# Side-chain substitutions in a minibinder against CcoH

The target is CcoH, a cytochrome cbb3 oxidase maturation protein from Flavobacteriaceae.

Target sequence: MVMVVTMLADKGFDHDMVTTEYYKKELLFQQEIDAEQNAKNLGEIKGMKTTTGWAIEFPESIKETEFKGTVSLYRPSDKQLDFDLPIVLSGKYLLIPDNRLTDGRWDILITGTVDGQPFKYKESIIY

Starting binder: QNENEKMIKILIKALERALEKIKRMMEEAKEEGDEEEIERLEELYELYQEMLERVKAALEAAHQ

Here is the predicted structure of the unmutated complex.
């Protein structure tokens, strides 16, 4: 009984460790999906290229005085180009200057609060 | 008027409004003694001013 239980425990212990790592990764991914869904409940968020960079249009339900946080720009091909900016919402627009935006893929992450509530928005673009 | 000129005018207003807001944010950062935030806001101010200048030039070129 003990030897059989020990052997099963070793085998199950190895599988449990690998399974735990997969569950941790799935849990973090689900939290990210939930944060994106919460942001979408506030309304449609749209991005567009402009002559001076990238503009993000927020829904009218979000008042510029209630929005605080940071916009982060990630460059997957060269992480040394990553940068962030404080959020300065002008009416319903957030303007990202083109001076550090090279052609290609950027992952945009907007985090902060809207009227004290956590807010996360993600957008992948080809600039 | 075309849609590109309409967007340019929207950008000009947005940039002017953002520059005014950055000035107020810098005053708040000074009152709090947050020198890192002041430097970040000063850099953003210069970038938005350059963008505004470029967008105004683009509008003038569209009228030629």
């Amino acid at each position: 009984m003990v030897m059989v239980v020990t052997m099963l425990a070793d085998k199950g212990f190895d599988h449990d460790m690998v399974t735990t790592e997969y569950y941790k990764k799935e849990l973090l991914f689900q939290q990210e999906i939930d944060a994106e869904q919460n942001a979408k409940n506030l309304g449609e968020i749209k991005g567009m290229k402009t002559t001076t960079g990238w503009a993000i249009e927020f829904p009218e339900s979000i008042k510029e005085t209630e929005f605080k946080g940071t916009v982060s720009l990630y460059r997957p091909s060269d992480k040394q180009l990553d940068f962030d900016l404080p959020i300065v919402l002008s009416g319903k627009y957030l303007l990202i200057p083109d001076n550090r935006l090279t052609d290609g893929r950027w992952d945009i992450l907007i985090t902060g609060t809207v009227d004290g509530q956590p807010f996360k928005y993600k957008e992948s673009i080809i600039y | 008027q075309n849609e590109n000129e309409k967007m340019i005018k929207i950008l000009i207003k947005a940039l002017e409004r953002a520059l005014e807001k950055i000035k107020r944010m810098m005053e708040e950062a000074k009152e709090e003694g947050d020198e890192e935030e002041i430097e970040r806001l000063e850099e953003l101010y210069e970038l938005y001013q350059e963008m505004l200048e470029r967008v105004k030039a683009a509008l003038e070129a569209a009228h030629q």

Every structure and outcome here comes from computer prediction, with no laboratory measurement behind it.

## 1. Position 21

K21->N, in the binder's first helix, makes predicted binding stronger. Lysine hydrogen-bonds to the backbone of target E64 and L89 and rests against V88. Asparagine gives up V88, keeps the L89 bond and hydrogen-bonds to E64 itself, so a short amide seems to suit these loops. This mutant becomes the current lead.

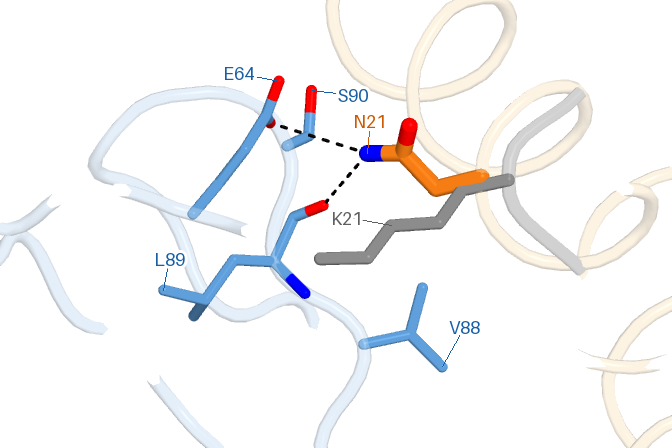
K21->N near target E64, V88, L89 and S90, with the old side chain gray, the new one orange and target residues blue. Here and below, any dashes link polar atoms that lie close in one sampled model; the discussion ignores those that don't recur across predictions.

## 2. Positions 15 and 48

With L15->R and Y48->K, computed binding drops sharply. In the lead, both binder residues touch target L95, and Y48 also meets P97 and bonds to the L95 backbone. The mutant cannot be placed reliably. Charges probably suit this nonpolar patch poorly, though either substitution could be responsible.

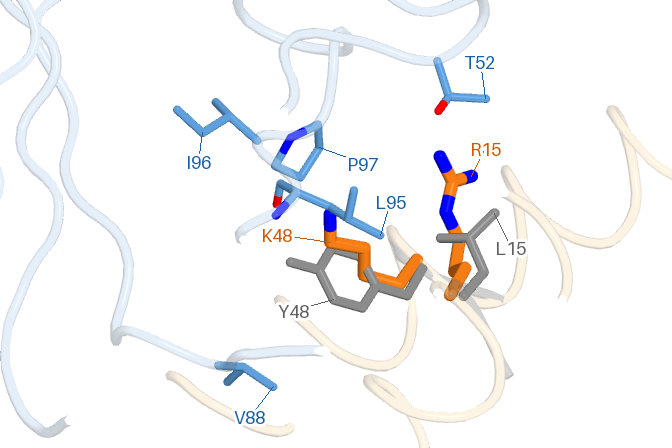
L15->R and Y48->K laid onto the earlier pose, with target V88, L95 and P97.

## 3. Position 22

I22->K ranks far worse. Isoleucine lies against target V88, whereas the lysine mutant has no trustworthy docked arrangement. The likely cost is burying a charge beside a hydrophobic side chain.

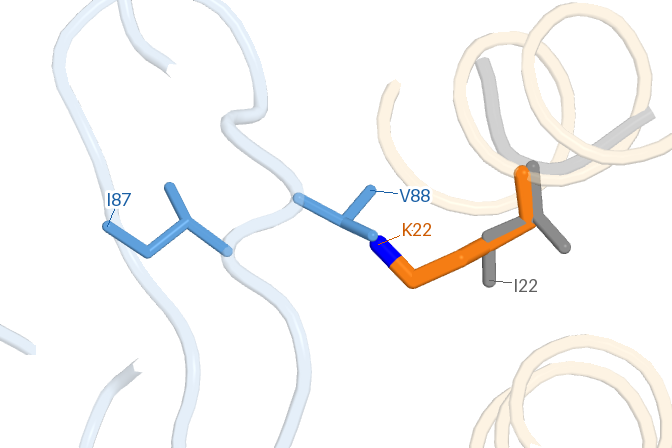
I22->K laid onto the earlier pose, beside target I87 and V88.

## 4. Position 54

R54->E, in the second helix, underperforms badly in silico. Arginine forms a salt bridge with target D98 and bonds to the backbone of target T51. Glutamate only grazes N99, and the binder repositions, losing the contact between its L15 and target L95. Repulsion from D98 is a plausible cause.

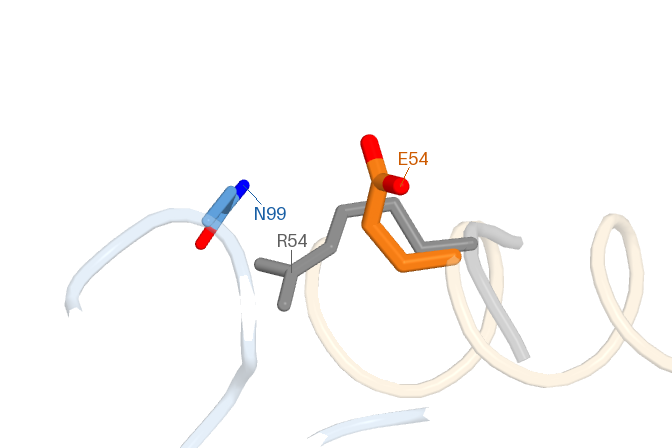
R54->E near target N99, with the old binder laid onto the new pose.

## 5. Position 22

I22->A raises computed binding. Alanine still touches target V88, while binder Y48 gains V88 and binder L44 gains L85 and P97. A smaller nonpolar residue may let the second helix settle closer. The lead now carries N21 and A22.

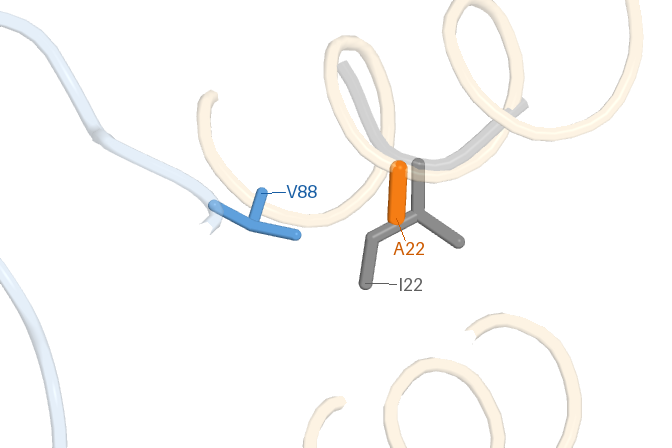
I22->A beside target V88.

## 6. Positions 44 and 51

The mutant combining L44->F and M51->T ranks worse. Leucine spans target L85, P86, V88 and P97, but phenylalanine keeps only P86 and V88, and binder A22 and Y48 lose V88. Threonine retains methionine's contacts with target T52 and P97 and adds a hydrogen bond to N99. The ring may disturb packing, but its effect is not isolated.

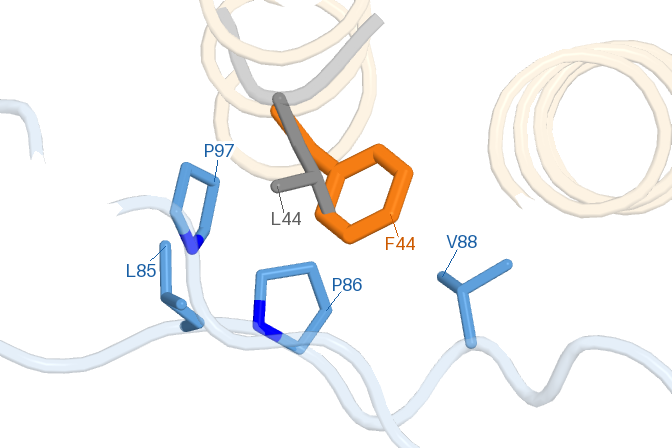
L44->F among target L85, P86, V88 and P97.

## 7. Positions 17 and 22

Together, R17->I and A22->V leave predicted binding about the same. Isoleucine keeps arginine's contact with target S90 but cannot form its salt bridge to E64. Valine, like alanine, touches V88. The bridge appears dispensable, unless the substitutions offset each other. The lead is unchanged.

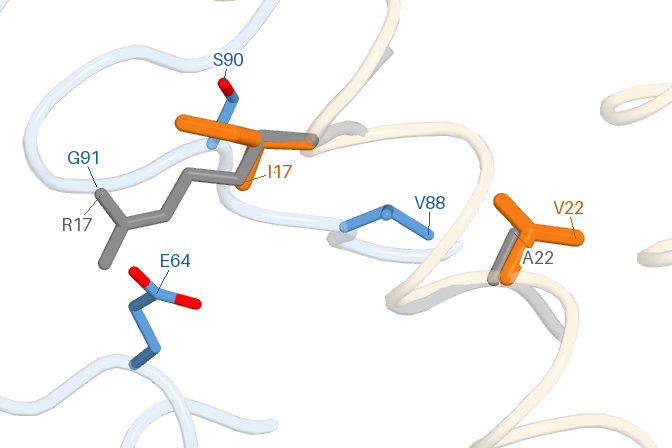
R17->I and A22->V with target E64, V88, S90 and G91.

## 8. Position 41

Predicted binding is weaker with L41->R. Leucine sits against target P86, which arginine hardly reaches. The proline ring probably prefers a compact hydrophobic neighbor to a long, charged one.

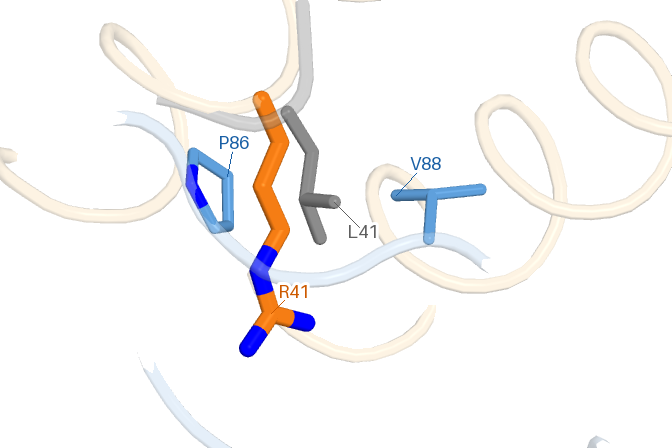
L41->R near target P86 and V88.

## 9. Positions 15 and 54

L15->G with R54->K lowers computed binding. Glycine all but loses leucine's contact with target L95. Lysine, although positive, misses the D98 salt bridge and only brushes N99. Either loss could matter, as could glycine's tendency to destabilize helices.

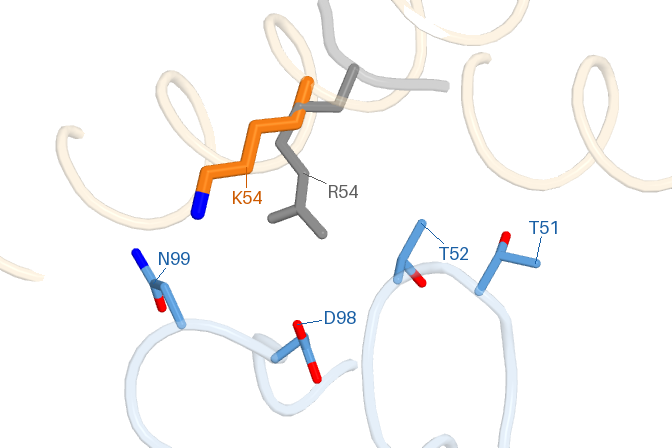
R54->K near target T51, T52, D98 and N99.

## 10. Positions 44 and 48

Pairing L44->Y with Y48->V leaves the ranking essentially level. Valine loses the old tyrosine's contacts with target V88 and L95 and scarcely meets P97. The new Y44 keeps leucine's contacts and takes over the hydrogen bond to the L95 backbone. One tyrosine seems to stand in for the other, with the smaller V48 perhaps making room. Neither substitution is kept.

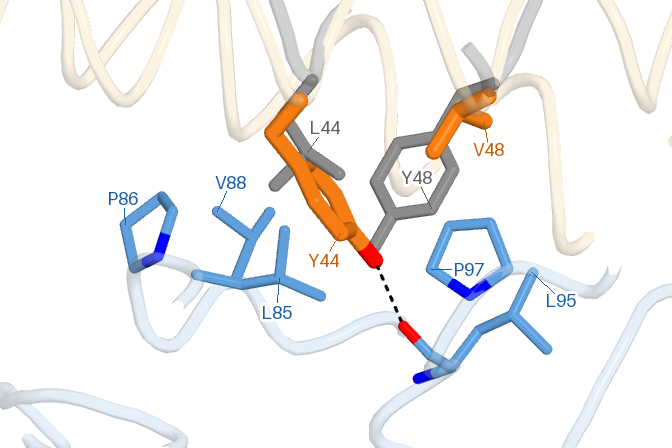
L44->Y and Y48->V with target L85, P86, V88, L95 and P97.

## 11. Position 44

L44->W makes predicted binding much weaker. Tryptophan holds target L85, P86 and V88 but loses P97. As in the phenylalanine mutant, binder A22 and Y48 come away from V88, and binder R40 loses its salt bridge to D84. A large ring here probably crowds the interface while Y48 is present.

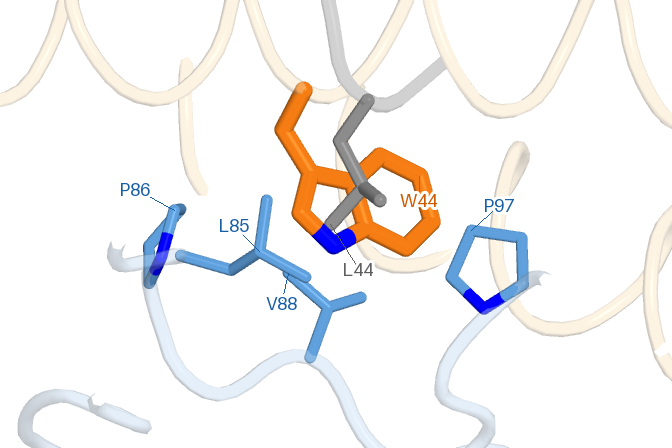
L44->W among target L85, P86, V88 and P97.

## 12. Positions 47 and 54

Computed binding falls steeply with L47->E and R54->Y. Glutamate trades leucine's contacts with target P97 and N99 for a salt bridge to R100. Tyrosine loses the D98 bridge and finds no lasting partner. Given mutant 4, removing R54 is a likely cause, though glutamate may contribute.

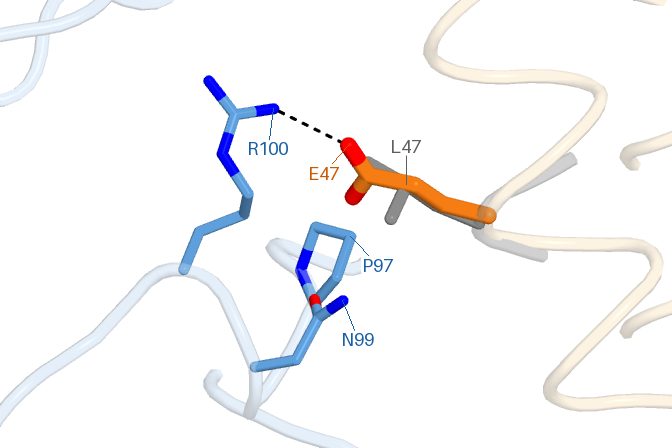
L47->E near target P97, N99 and R100.

## 13. Position 40

R40->T makes little difference in silico. Threonine keeps the contact with target P86 but loses the salt bridge to D84, suggesting that this ion pair contributes little. The lead retains arginine.

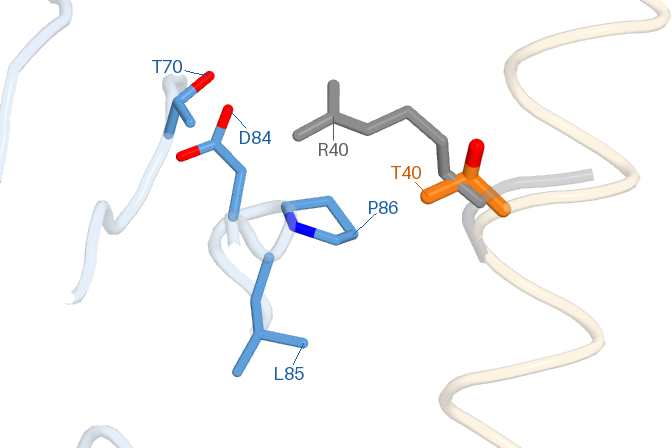
R40->T near target T70, D84, L85 and P86.

## 14. Positions 37 and 40

The E37->G and R40->Y mutant ranks about even with the lead. Glycine removes a marginal contact with target P86, while tyrosine lies against that proline without bridging to D84. Position 40 again looks tolerant, and neither substitution is carried forward.

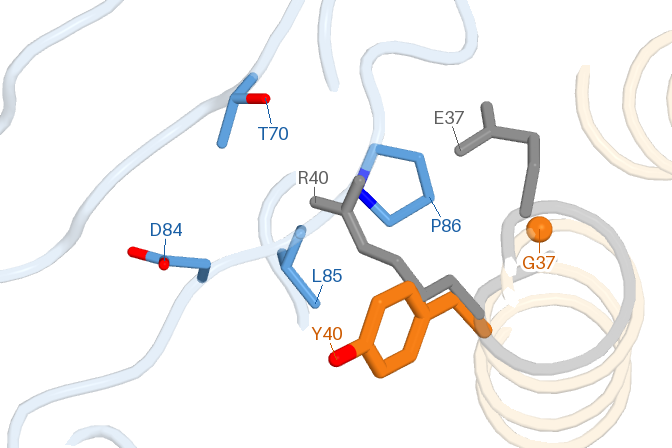
E37->G and R40->Y near target T70, D84, L85 and P86.

## 15. Positions 14 and 47

With A14->I and L47->D, the mutant outperforms the current lead in silico. Isoleucine preserves alanine's backbone hydrogen bond to target S90 and extends to Y93. Aspartate keeps leucine's contacts with P97 and N99, adding a hydrogen bond to N99 and a salt bridge to R100. Added nonpolar contact and complementary charge could both help, and their shares cannot be separated. Both substitutions join the lead.

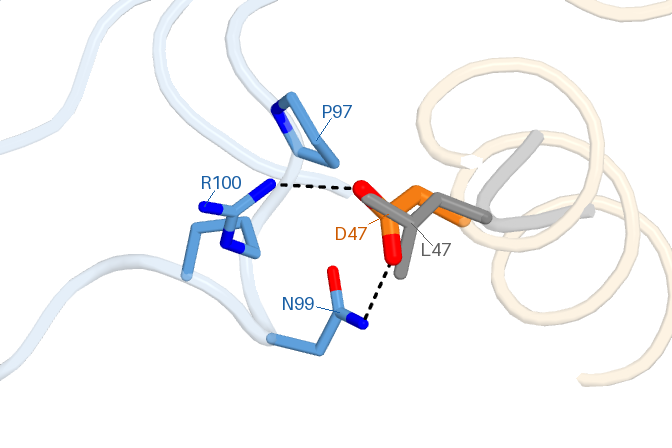
L47->D near target P97, N99 and R100.

## 16. Positions 25 and 47

M25->F plus D47->H gives weaker predicted binding. Phenylalanine keeps methionine's contact with target V88 and also reaches K68. Histidine retains P97 and the N99 hydrogen bond but loses R100. That lost charge pairing may outweigh new salt bridges from binder E28 to K68 and binder R40 to D84, though phenylalanine could also be responsible.

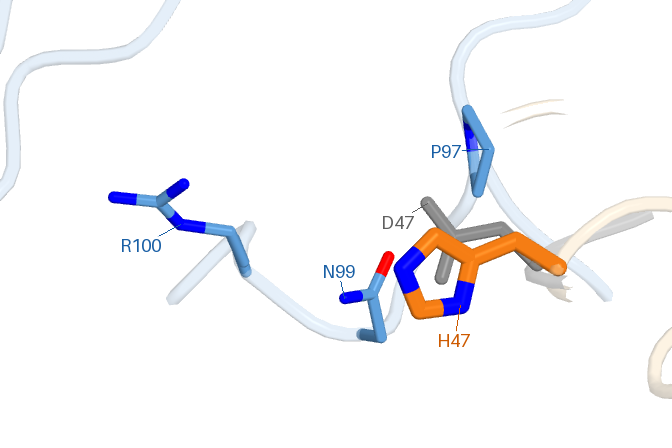
D47->H near target P97, N99 and R100.

## 17. Position 21

N21->K restores the original lysine, and computed binding holds roughly steady. Lysine touches target V88 but lacks asparagine's bonds to E64 and L89, and binder R17 loses E64, S90 and G91. The contacts do not explain why these losses cost so little, but asparagine's earlier advantage may depend on the surrounding sequence. The lead keeps N21.

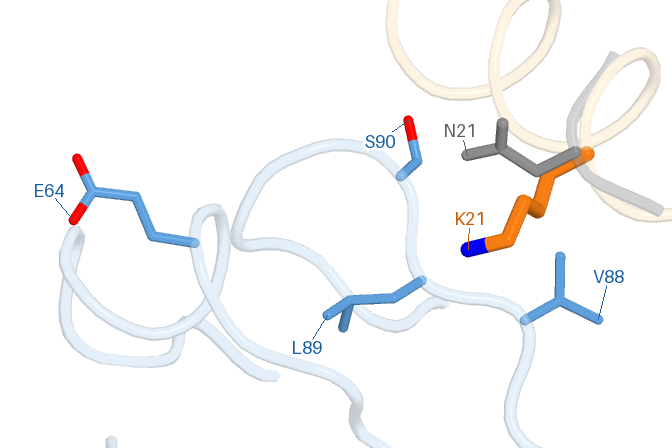
N21->K near target E64, V88, L89 and S90.

## The resulting design

The best design is mutant 15, which carries A14->I, K21->N, I22->A and L47->D. It ranks far better than the start, and its interface is predicted with confidence.

Final binder: QNENEKMIKILIKILERALENAKRMMEEAKEEGDEEEIERLEELYEDYQEMLERVKAALEAAHQ

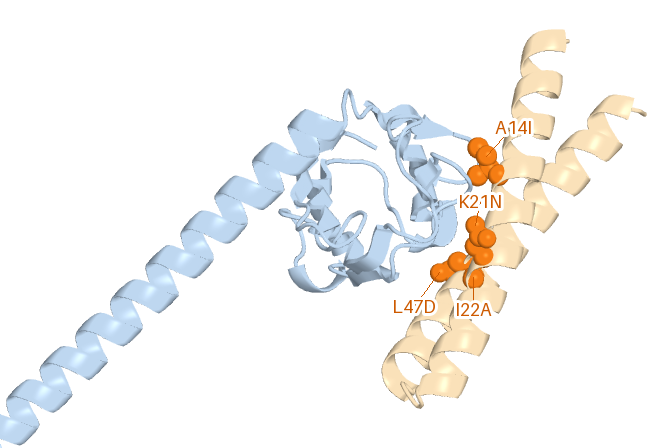
The final complex, with the target pale blue, the binder pale orange and side chains that differ from the start as orange spheres.

## What the predictions favor

The predictions favor a closely fitted nonpolar center over target P86, V88, L95 and P97. On the binder, that means a small residue such as alanine at 22, leucine at 15, 41 and 44, and a tyrosine that bonds to the L95 backbone. That tyrosine sits at 48, although Y44 paired with V48 does about as well.

Around this center, they favor arginine at binder position 54, facing target D98. Aspartate at 47, facing N99 and R100, and isoleucine at 14, facing Y93, are favored as a pair. Asparagine at 21 suits the E64 and L89 loops, though its benefit depends on context. Position 40 is tolerant, and the salt bridges to target D84 and E64 appear less important than the one to D98.

The predictions argue against positive charges in the nonpolar center, bulky rings at 44 alongside Y48, and replacing R54, since every mutant lacking that arginine ranks worse.